Interviewer: The target is a YlxR domain-containing protein from Bacillota: MRNKKIPLRKCIITGERLPKGELLRIAYSKDGALTIDPTGKAPGRGFYIVKSVEACEKAKKKNAIFHQLKMPEQESFYDELIAYVKSLEESTNG

The starting binder is a nanobody: QLQLQESGPGLVKPSETLSLTCTVSGGSLLSAGSVWSWIRQPPGKGLEWIGHILFNEHPNYNPSLKNRVTISVDTSKNQFSLKLSSVTAADTAVYYCARDDANLGDEESRGQGTLVTVSS

Co-folded model of the target and the binder:
């Protein structure tokens, strides 16, 4: 049986499997650089998260992202991520 | 009709800064969800993503270019710009600016490209 619809990806924060278009890709590199990558064009490995301020704030409290990546925590990345997702929520009619 | 046009010098000396501007007409840089990108293609090589600036003015850069890249926006002129410092011959390429939409993947508005040559 083949599924011809949009591929599912797992949100690293919530564990939910959602269509890829509903998630935000984050790219990362060995040197610790992270990219907010809505188009998927950034090079490197990536993971996916839900586009929810609430979920991102929870991830910041628990350090869910950098714990999962086995990298030192970057609080500034959580702040940048939350700011971006908040801007998306505030511009929902656009 | 959305249109993007690259402008800037076509010849840059080694160790100097490459500077390009993309002028956008027929749409706003601040359109929700939009992504404004710089891409290049060196001679005989594939396309390389340089970086982008998100509609909330947050930039992201290709780590392979490290601290040499700056992408910025001038909302009053509806322009976004690329600066690439300390250039070498390896930075010779056709440079493109582009608008991408996170949800539309296939719909990309790209400028015609501008060749920048790094040469003494």
């Amino acid at each position: 049986m083949r599924n011809k619809k949009i591929p599912l990806r797992k949100c690293i924060i919530t564990g939910e499997r959602l269509p890829k278009g509903e998630l935000l890709r984050i790219a990362y590199s060995k040197d610790g650089a992270l990219t907010i990558d809505p188009t998927g064009k950034a090079p490197g490995r990536g993971f996916y998260i839900v586009k929810s301020v609430e979920a991102c704030e929870k991830a910041k409290k628990k350090n869910a992202i950098f714990h999962q990546l086995k990298m030192p925590e970057q609080e500034s990345f959580y702040d940048e991520l939350i700011a971006y997702v908040k801007s998306l929520e505030e511009s929902t009619n656009g | 009709q959305l249109q993007l046009q690259e402008s800037g010098p076509g010849l840059v000396k080694p160790s100097e800064t490459l500077s390009l501007t993309c002028t956008v007409s027929g749409g706003s840089l601040l359109s929700a969800g939009s992504v404004w990108s710089w891409i290049r293609q060196p001679p005989g090589k594939g396309l390389e993503w340089i970086g982008h600036i998100l509609f909330n003015e947050h930039p992201n850069y290709n780590p392979s270019l490290k601290n040499r890249v700056t992408i910025s926006v001038d909302t009053s002129k509806n322009q976004f710009s690329l600066k690439l410092s300390s250039v070498t011959a390896a930075d010779t390429a056709v440079y493109y600016c582009a608008r991408d939409d996170a949800n539309l993947g296939d719909e990309e508005s790209r400028g015609q490209g501008t060749l920048v040559t790094v040469s003494s």

Where do they meet?

Designer: The site spans a target strand carrying Thr35 and Ile36, a loop including Pro38, Thr39 and Lys41, and a helix presenting Glu80, Tyr84, Ser87, Leu88 and Ser91. Numbering runs sequentially along each chain, without an antibody scheme. All structures and binding outcomes here are computed, not measured.

Interviewer: What does Glu57→Gly do in the binder's CDR2?

Designer: Glu57 has no stable contact with the target, and predicted binding is essentially unchanged. Glycine makes none either, so this side chain probably contributes little. The starting design remains the current lead.

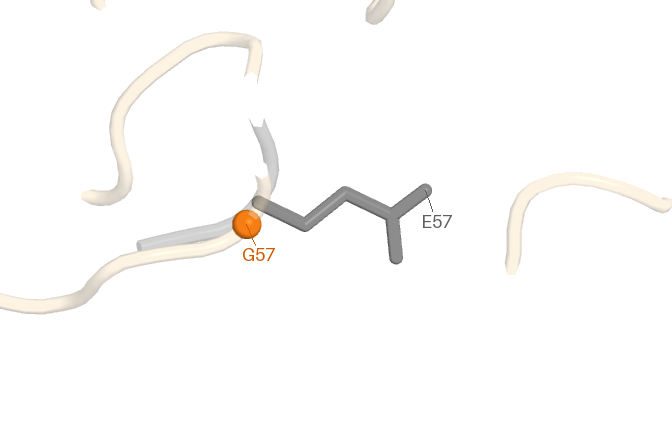
Glu57→Gly, with the old side chain gray and the new orange; target residues, blue in close-ups, are too distant to appear here. Only one of the repeated predictions is pictured each time, with dashes for its possible hydrogen bonds; only those that persist from model to model count as bonds in the text.

Interviewer: And Phe55→Asn, in the same loop?

Designer: Phe55 rests against Tyr84, Ser87 and Leu88 on the target helix. Predicted binding is far weaker, and the mutant has no reliable pose. A small amide probably cannot replace the ring's broad packing surface.

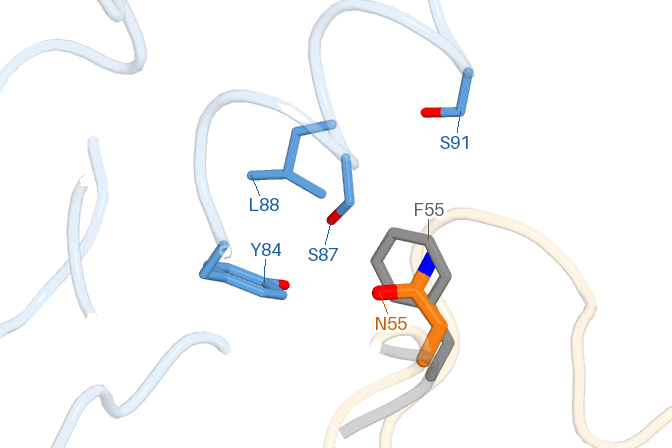
Phe55→Asn beside target Tyr84, Ser87, Leu88 and Ser91.

Interviewer: What about Val35→Tyr with Asn56→Leu?

Designer: Val35 in CDR1 touches target Pro38 and Thr39, while Asn56 in CDR2 touches target Tyr84. The predicted effect is strongly negative, with no dependable placement of the binder. Tyrosine may crowd the target loop, but either mutation could be responsible.

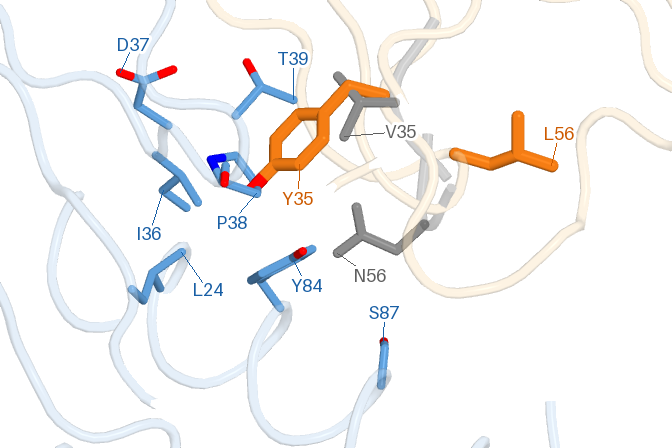
Val35→Tyr and Asn56→Leu laid onto the earlier pose, near target Pro38, Thr39 and Tyr84.

Interviewer: How does Asn60→Gln fare?

Designer: Asn60 in CDR2 lies against Thr35 on the target strand. This mutant is a far poorer predicted binder, and its pose is uncertain. Glutamine keeps the amide but adds a carbon, suggesting that reach matters here.

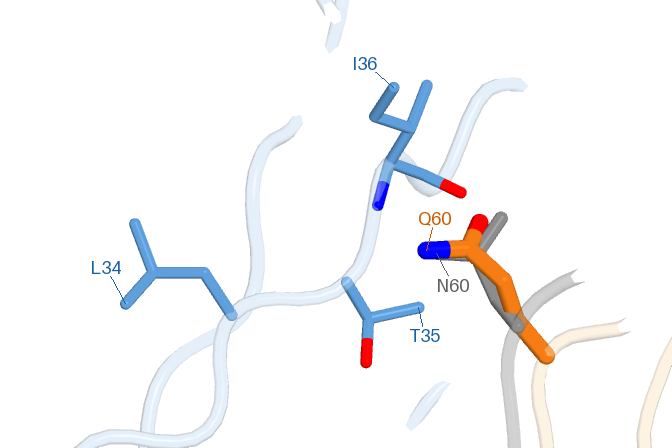
Asn60→Gln beside target Leu34, Thr35 and Ile36.

Interviewer: Suppose His52→Trp comes with Phe55→Tyr?

Designer: His52 in CDR2 hydrogen-bonds to the backbone of target Ile36, and Phe55 covers target Tyr84, Ser87 and Leu88. Predicted binding is much weaker. No convincing pose emerges. Tryptophan might disrupt the backbone bond, or tyrosine's hydroxyl might fit badly against the helix; the pair cannot tell us which.

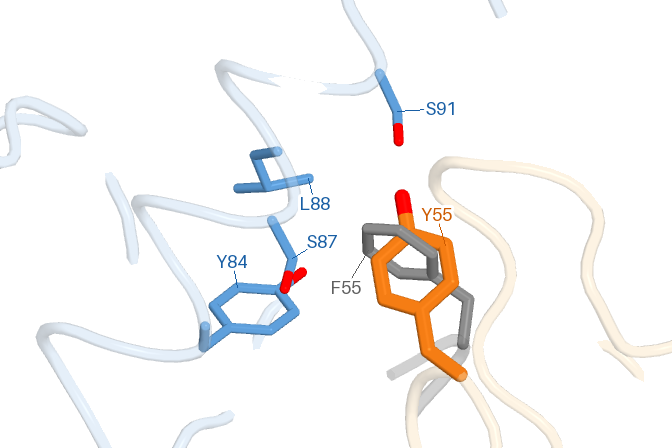
Phe55→Tyr laid onto the earlier pose, near target Tyr84, Ser87, Leu88 and Ser91.

Interviewer: What happens with Ala32→Asn in CDR1?

Designer: Ala32 only grazes target Ser91. The predicted effect is negative, even though asparagine packs against that serine and hydrogen-bonds to it. The contacts don't explain the loss, though the bond may not repay the cost of stripping water from the amide.

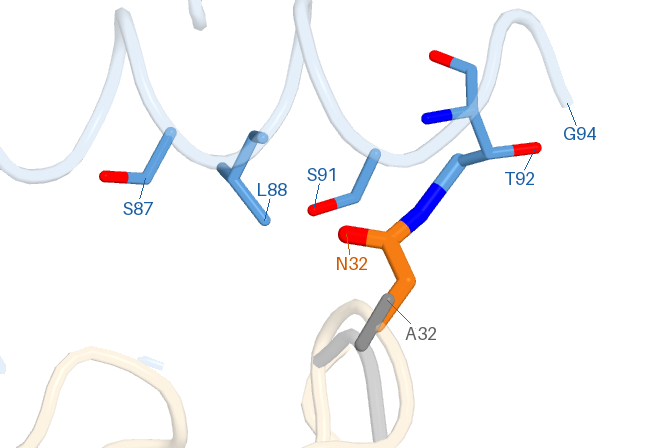
Ala32→Asn near target Leu88, Ser91 and Thr92.

Interviewer: And Ala102→Val in CDR3?

Designer: Ala102 sits against target Pro38. Predicted binding is stronger, and this mutant becomes the current lead. Valine touches the same proline, so its branched, nonpolar side chain probably covers the ring more fully.

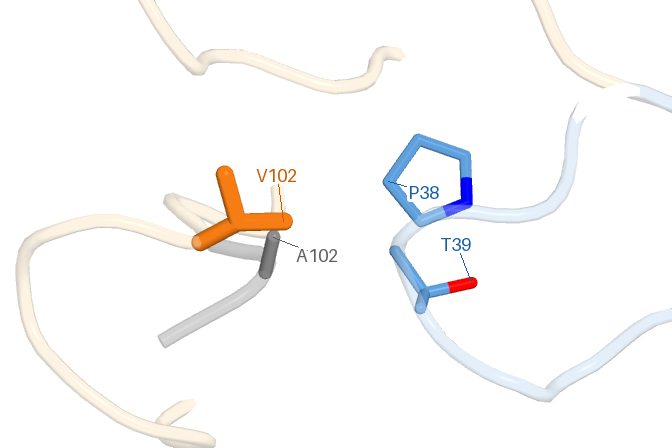
Ala102→Val beside target Pro38 and Thr39.

Interviewer: On that background, what do Leu54→Tyr and Asn56→Tyr do?

Designer: Leu54 in CDR2 bridges target Ile36, Pro38 and Tyr84, and Asn56 also meets that tyrosine. The result is a much poorer predicted binder than the current lead, without a trustworthy pose. Two large rings may overfill the area where strand, loop and helix converge, although their separate effects are unknown.

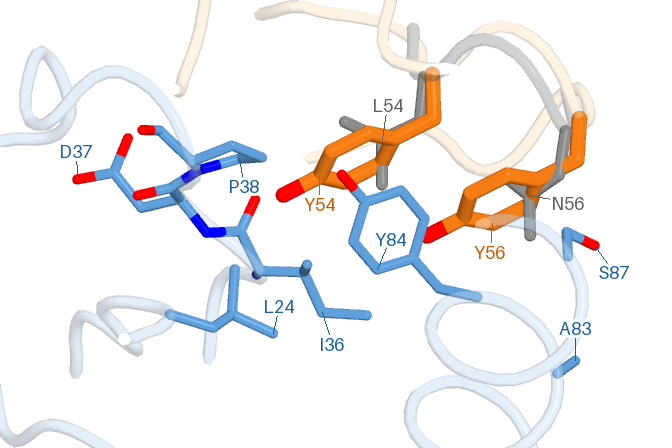
Leu54→Tyr and Asn56→Tyr laid onto the earlier pose, near target Ile36, Pro38 and Tyr84.

Interviewer: How about Asn56→Gln with His58→Lys?

Designer: In CDR2, Asn56 contacts target Tyr84 and His58 contacts target Glu80. The predicted effect is sharply negative, and the binder cannot be placed with confidence. Lysine could in principle pair with glutamate, but longer, more flexible side chains may fit this surface poorly. Neither mutation can be singled out.

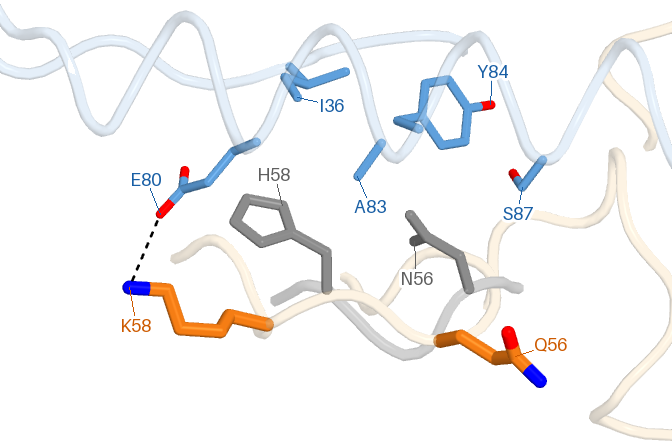
Asn56→Gln and His58→Lys near target Glu80, Ala83 and Tyr84.

Interviewer: What does Asp100→Glu do in CDR3?

Designer: Asp100 touches target Thr39 and forms a salt bridge with target Lys41. Predicted binding becomes far weaker. Glutamate keeps the threonine contact but loses the bridge. Since the charge is the same, the extra length probably puts the carboxylate out of position.

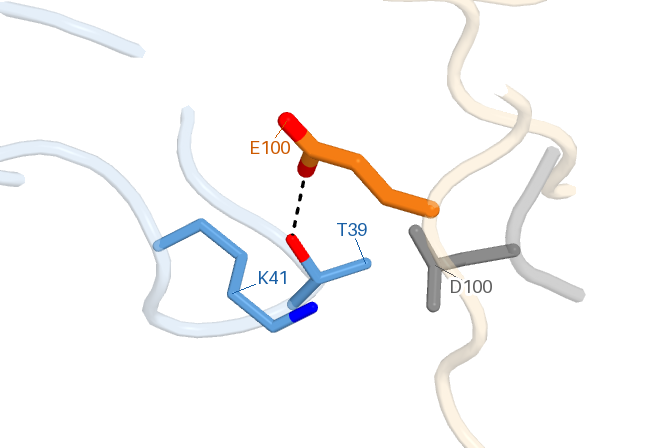
Asp100→Glu beside target Thr39 and Lys41.

Interviewer: And Ala32→Val together with Asn103→Leu?

Designer: Ala32 brushes target Ser91, while Asn103 in CDR3 has no consistent partner. The predicted effect is positive, so both join Val102 in the current lead. Each new side chain packs against target Leu88, plausibly forming a small hydrophobic cluster that shields it from water. The gain belongs to the pair, since neither mutation appears alone.

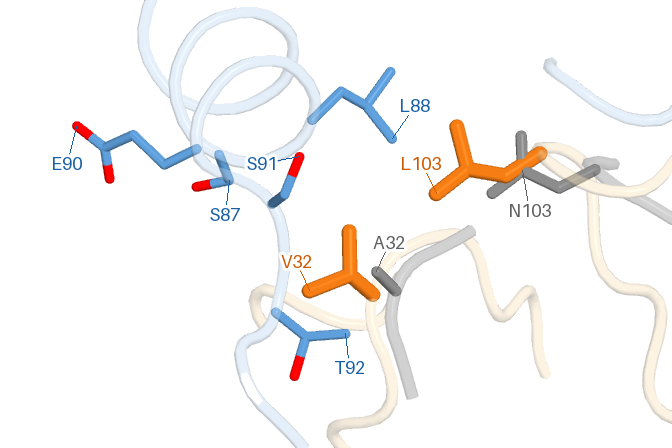
Ala32→Val and Asn103→Leu near target Ser87, Leu88 and Ser91.

Interviewer: What about Phe55→His?

Designer: Phe55 lies across target Tyr84, Ser87 and Leu88. This mutant is a better predicted binder and becomes the current lead. Histidine preserves those contacts and adds a hydrogen bond to target Ser87. It seems to suit this partly polar patch by offering both a flat ring and a bonding nitrogen, whereas asparagine offers polarity without the ring.

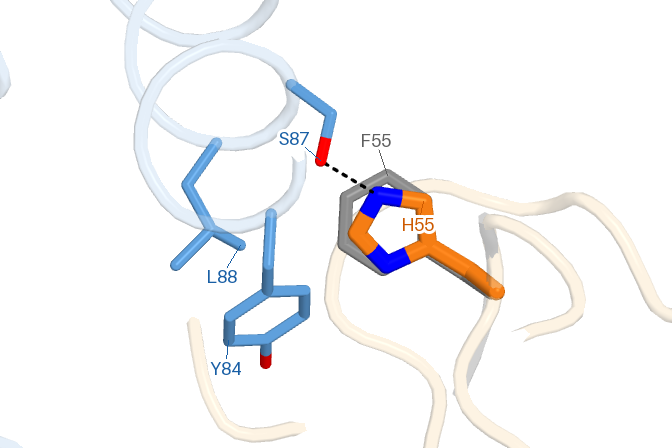
Phe55→His beside target Tyr84, Ser87 and Leu88.

Interviewer: How does Asn56→Thr compare?

Designer: Asn56 leans on target Tyr84. The predicted effect is about neutral, and the current lead keeps asparagine. Threonine makes the same contact, suggesting that another compact polar residue can do the job.

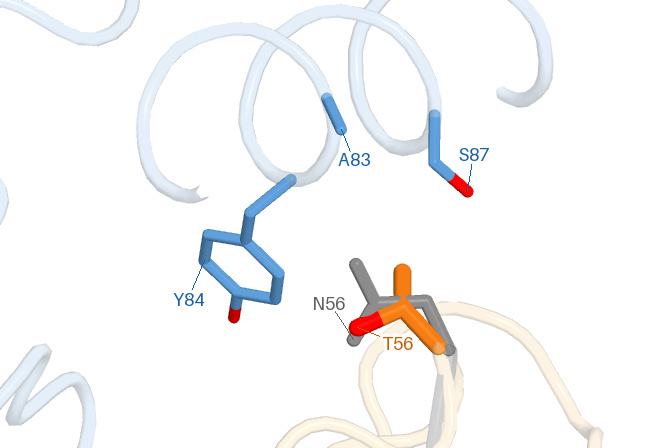
Asn56→Thr beside target Ala83, Tyr84 and Ser87.

Interviewer: And Ser28→Pro in CDR1?

Designer: Ser28 makes no lasting target contact. Predicted binding stays about level, so the mutation is not carried forward. Proline also stays clear of the target. Elsewhere, binder Ile39 gains a contact with target Lys41, with no evident benefit.

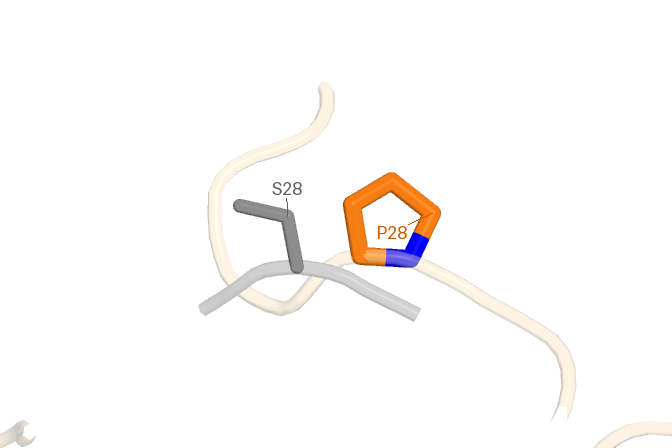
Ser28→Pro, with no target residue near enough to draw.

Interviewer: What comes of Ser31→Ile with His58→Thr?

Designer: Ser31 in CDR1 has no regular target partner, while His58 in the current lead both packs against target Glu80 and hydrogen-bonds to it. Predicted binding is much weaker, leaving no reliable pose. Threonine may be too short to keep that bond, though the isoleucine could also disturb CDR1.

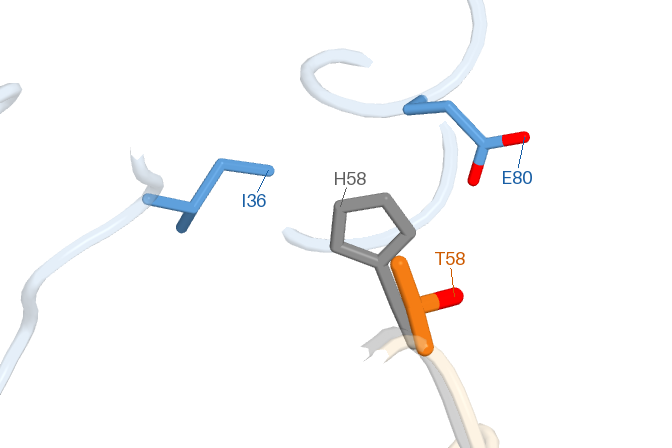
His58→Thr laid onto the earlier pose, near target Ile36 and Glu80.

Interviewer: What does His55→Ser do?

Designer: His55 covers target Tyr84, Ser87 and Leu88, hydrogen-bonding to the serine. The predicted effect is strongly negative. Binder Ser55 only skims target Tyr84, and binder Asn56 loses its contact there too. As with asparagine, a small polar group seems unable to stand in for a ring.

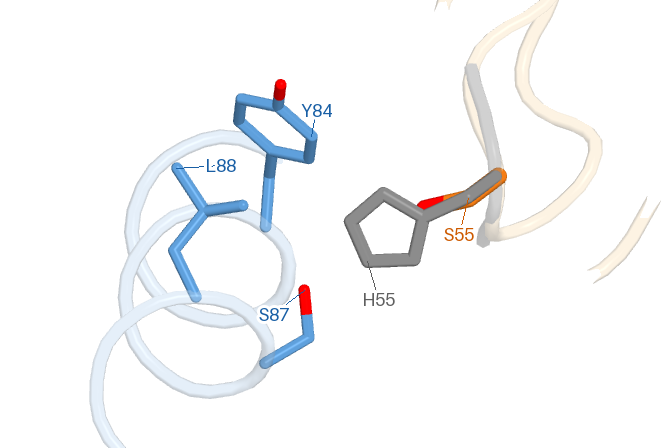
His55→Ser beside target Tyr84, Ser87 and Leu88.

Interviewer: And His58→Tyr with Asn60→Met?

Designer: His58 hydrogen-bonds to target Glu80. In the current lead, Asn60 touches target Thr35 and bonds to the backbone of target Ile36. The mutant is a poorer predicted binder. The replacements still pack against those residues, but both hydrogen bonds disappear, as does the contact between binder Asn56 and target Tyr84. Packing alone apparently does not compensate, though each mutation's share is unclear.

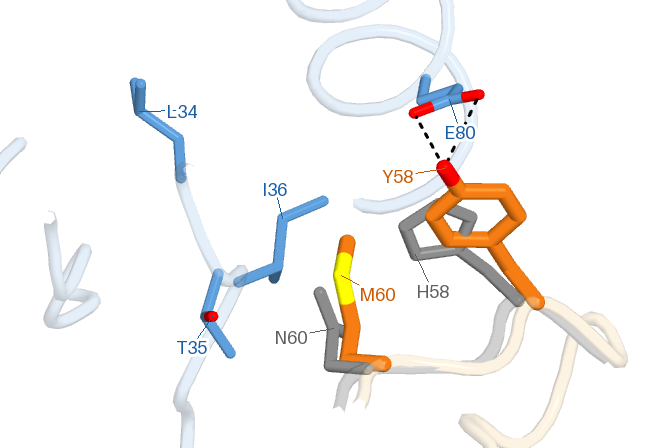
His58→Tyr and Asn60→Met near target Thr35, Ile36 and Glu80.

Interviewer: How about Ser37→Asp with Asn60→Trp?

Designer: Ser37 in CDR1 lightly touches target Lys41, and Asn60 holds the target strand at Thr35 and Ile36. Predicted binding is far weaker. Neither new residue keeps a stable contact, the binder shifts, and its Asn56 leaves target Tyr84. Tryptophan may be too bulky beside the strand, but the added charge could also contribute.

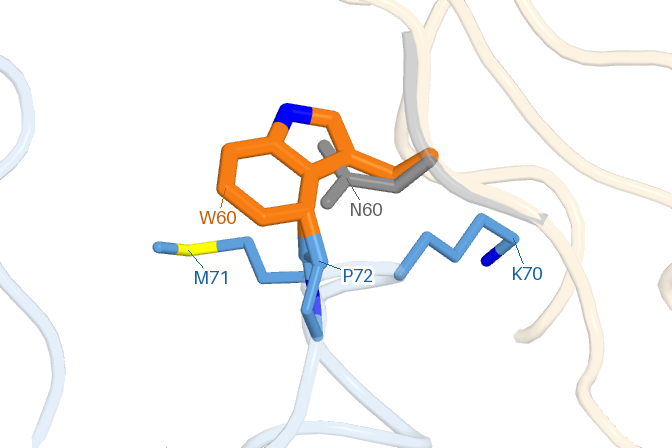
Asn60→Trp with the old binder laid onto the new pose, near target Lys70, Met71 and Pro72.

Interviewer: What happens with His58→Thr and Asp100→Glu?

Designer: His58 bonds to target Glu80, while Asp100 touches target Thr39 and pairs with target Lys41. This is a much poorer predicted binder. The pose moves, threonine hardly reaches target Glu80, and glutamate retains only the contact with target Thr39. Asp100→Glu causes a large predicted loss by itself, so the threonine's part remains uncertain.

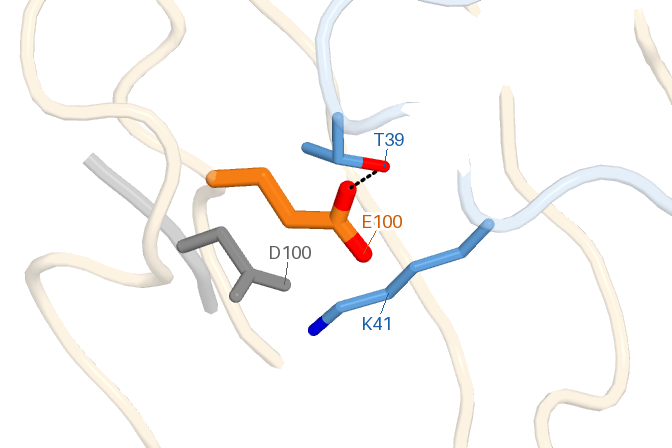
Asp100→Glu in the double mutant, beside target Thr39 and Lys41.

Interviewer: Which design is best overall?

Designer: The one carrying Ala32→Val, Phe55→His, Ala102→Val and Asn103→Leu. Its predicted binding is far stronger than the starting design's, and its interface is modelled with confidence.

Its sequence is: QLQLQESGPGLVKPSETLSLTCTVSGGSLLSVGSVWSWIRQPPGKGLEWIGHILHNEHPNYNPSLKNRVTISVDTSKNQFSLKLSSVTAADTAVYYCARDDVLLGDEESRGQGTLVTVSS

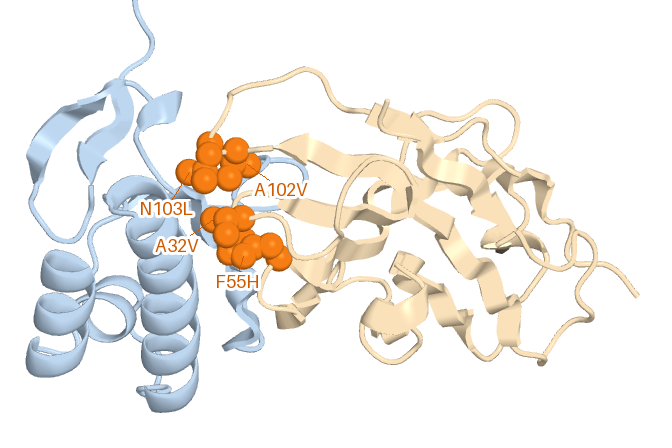
The whole final complex, with the target pale blue, the binder pale orange and side chains that differ from the start as orange spheres.

Interviewer: So what does this target want from a binder?

Designer: The predictions favor modest hydrophobic additions around closely fitted polar contacts. On the target helix, they favor a ring at binder position 55, best of all a histidine that also bonds to target Ser87, and the binder pair Val32 and Leu103 against target Leu88. A compact asparagine or threonine serves at binder position 56. On the target loop, they favor binder Val102 against Pro38 and the short binder Asp100 paired with Lys41.

They also favor keeping binder Asn60 and His52 bonded to the backbone of target Ile36, binder His58 bonded to target Glu80, and binder Val35 and Leu54 packed around target Pro38. Apart from Asn60, the evidence for those comes from paired mutations and is less certain.

The predictions argue against losing the ring at binder position 55, lengthening the side chains at 60 or 100, putting asparagine at 32 and, more tentatively, crowding the center of the interface with large aromatics. Even a chemically conservative swap can be costly when a polar contact depends on exact reach.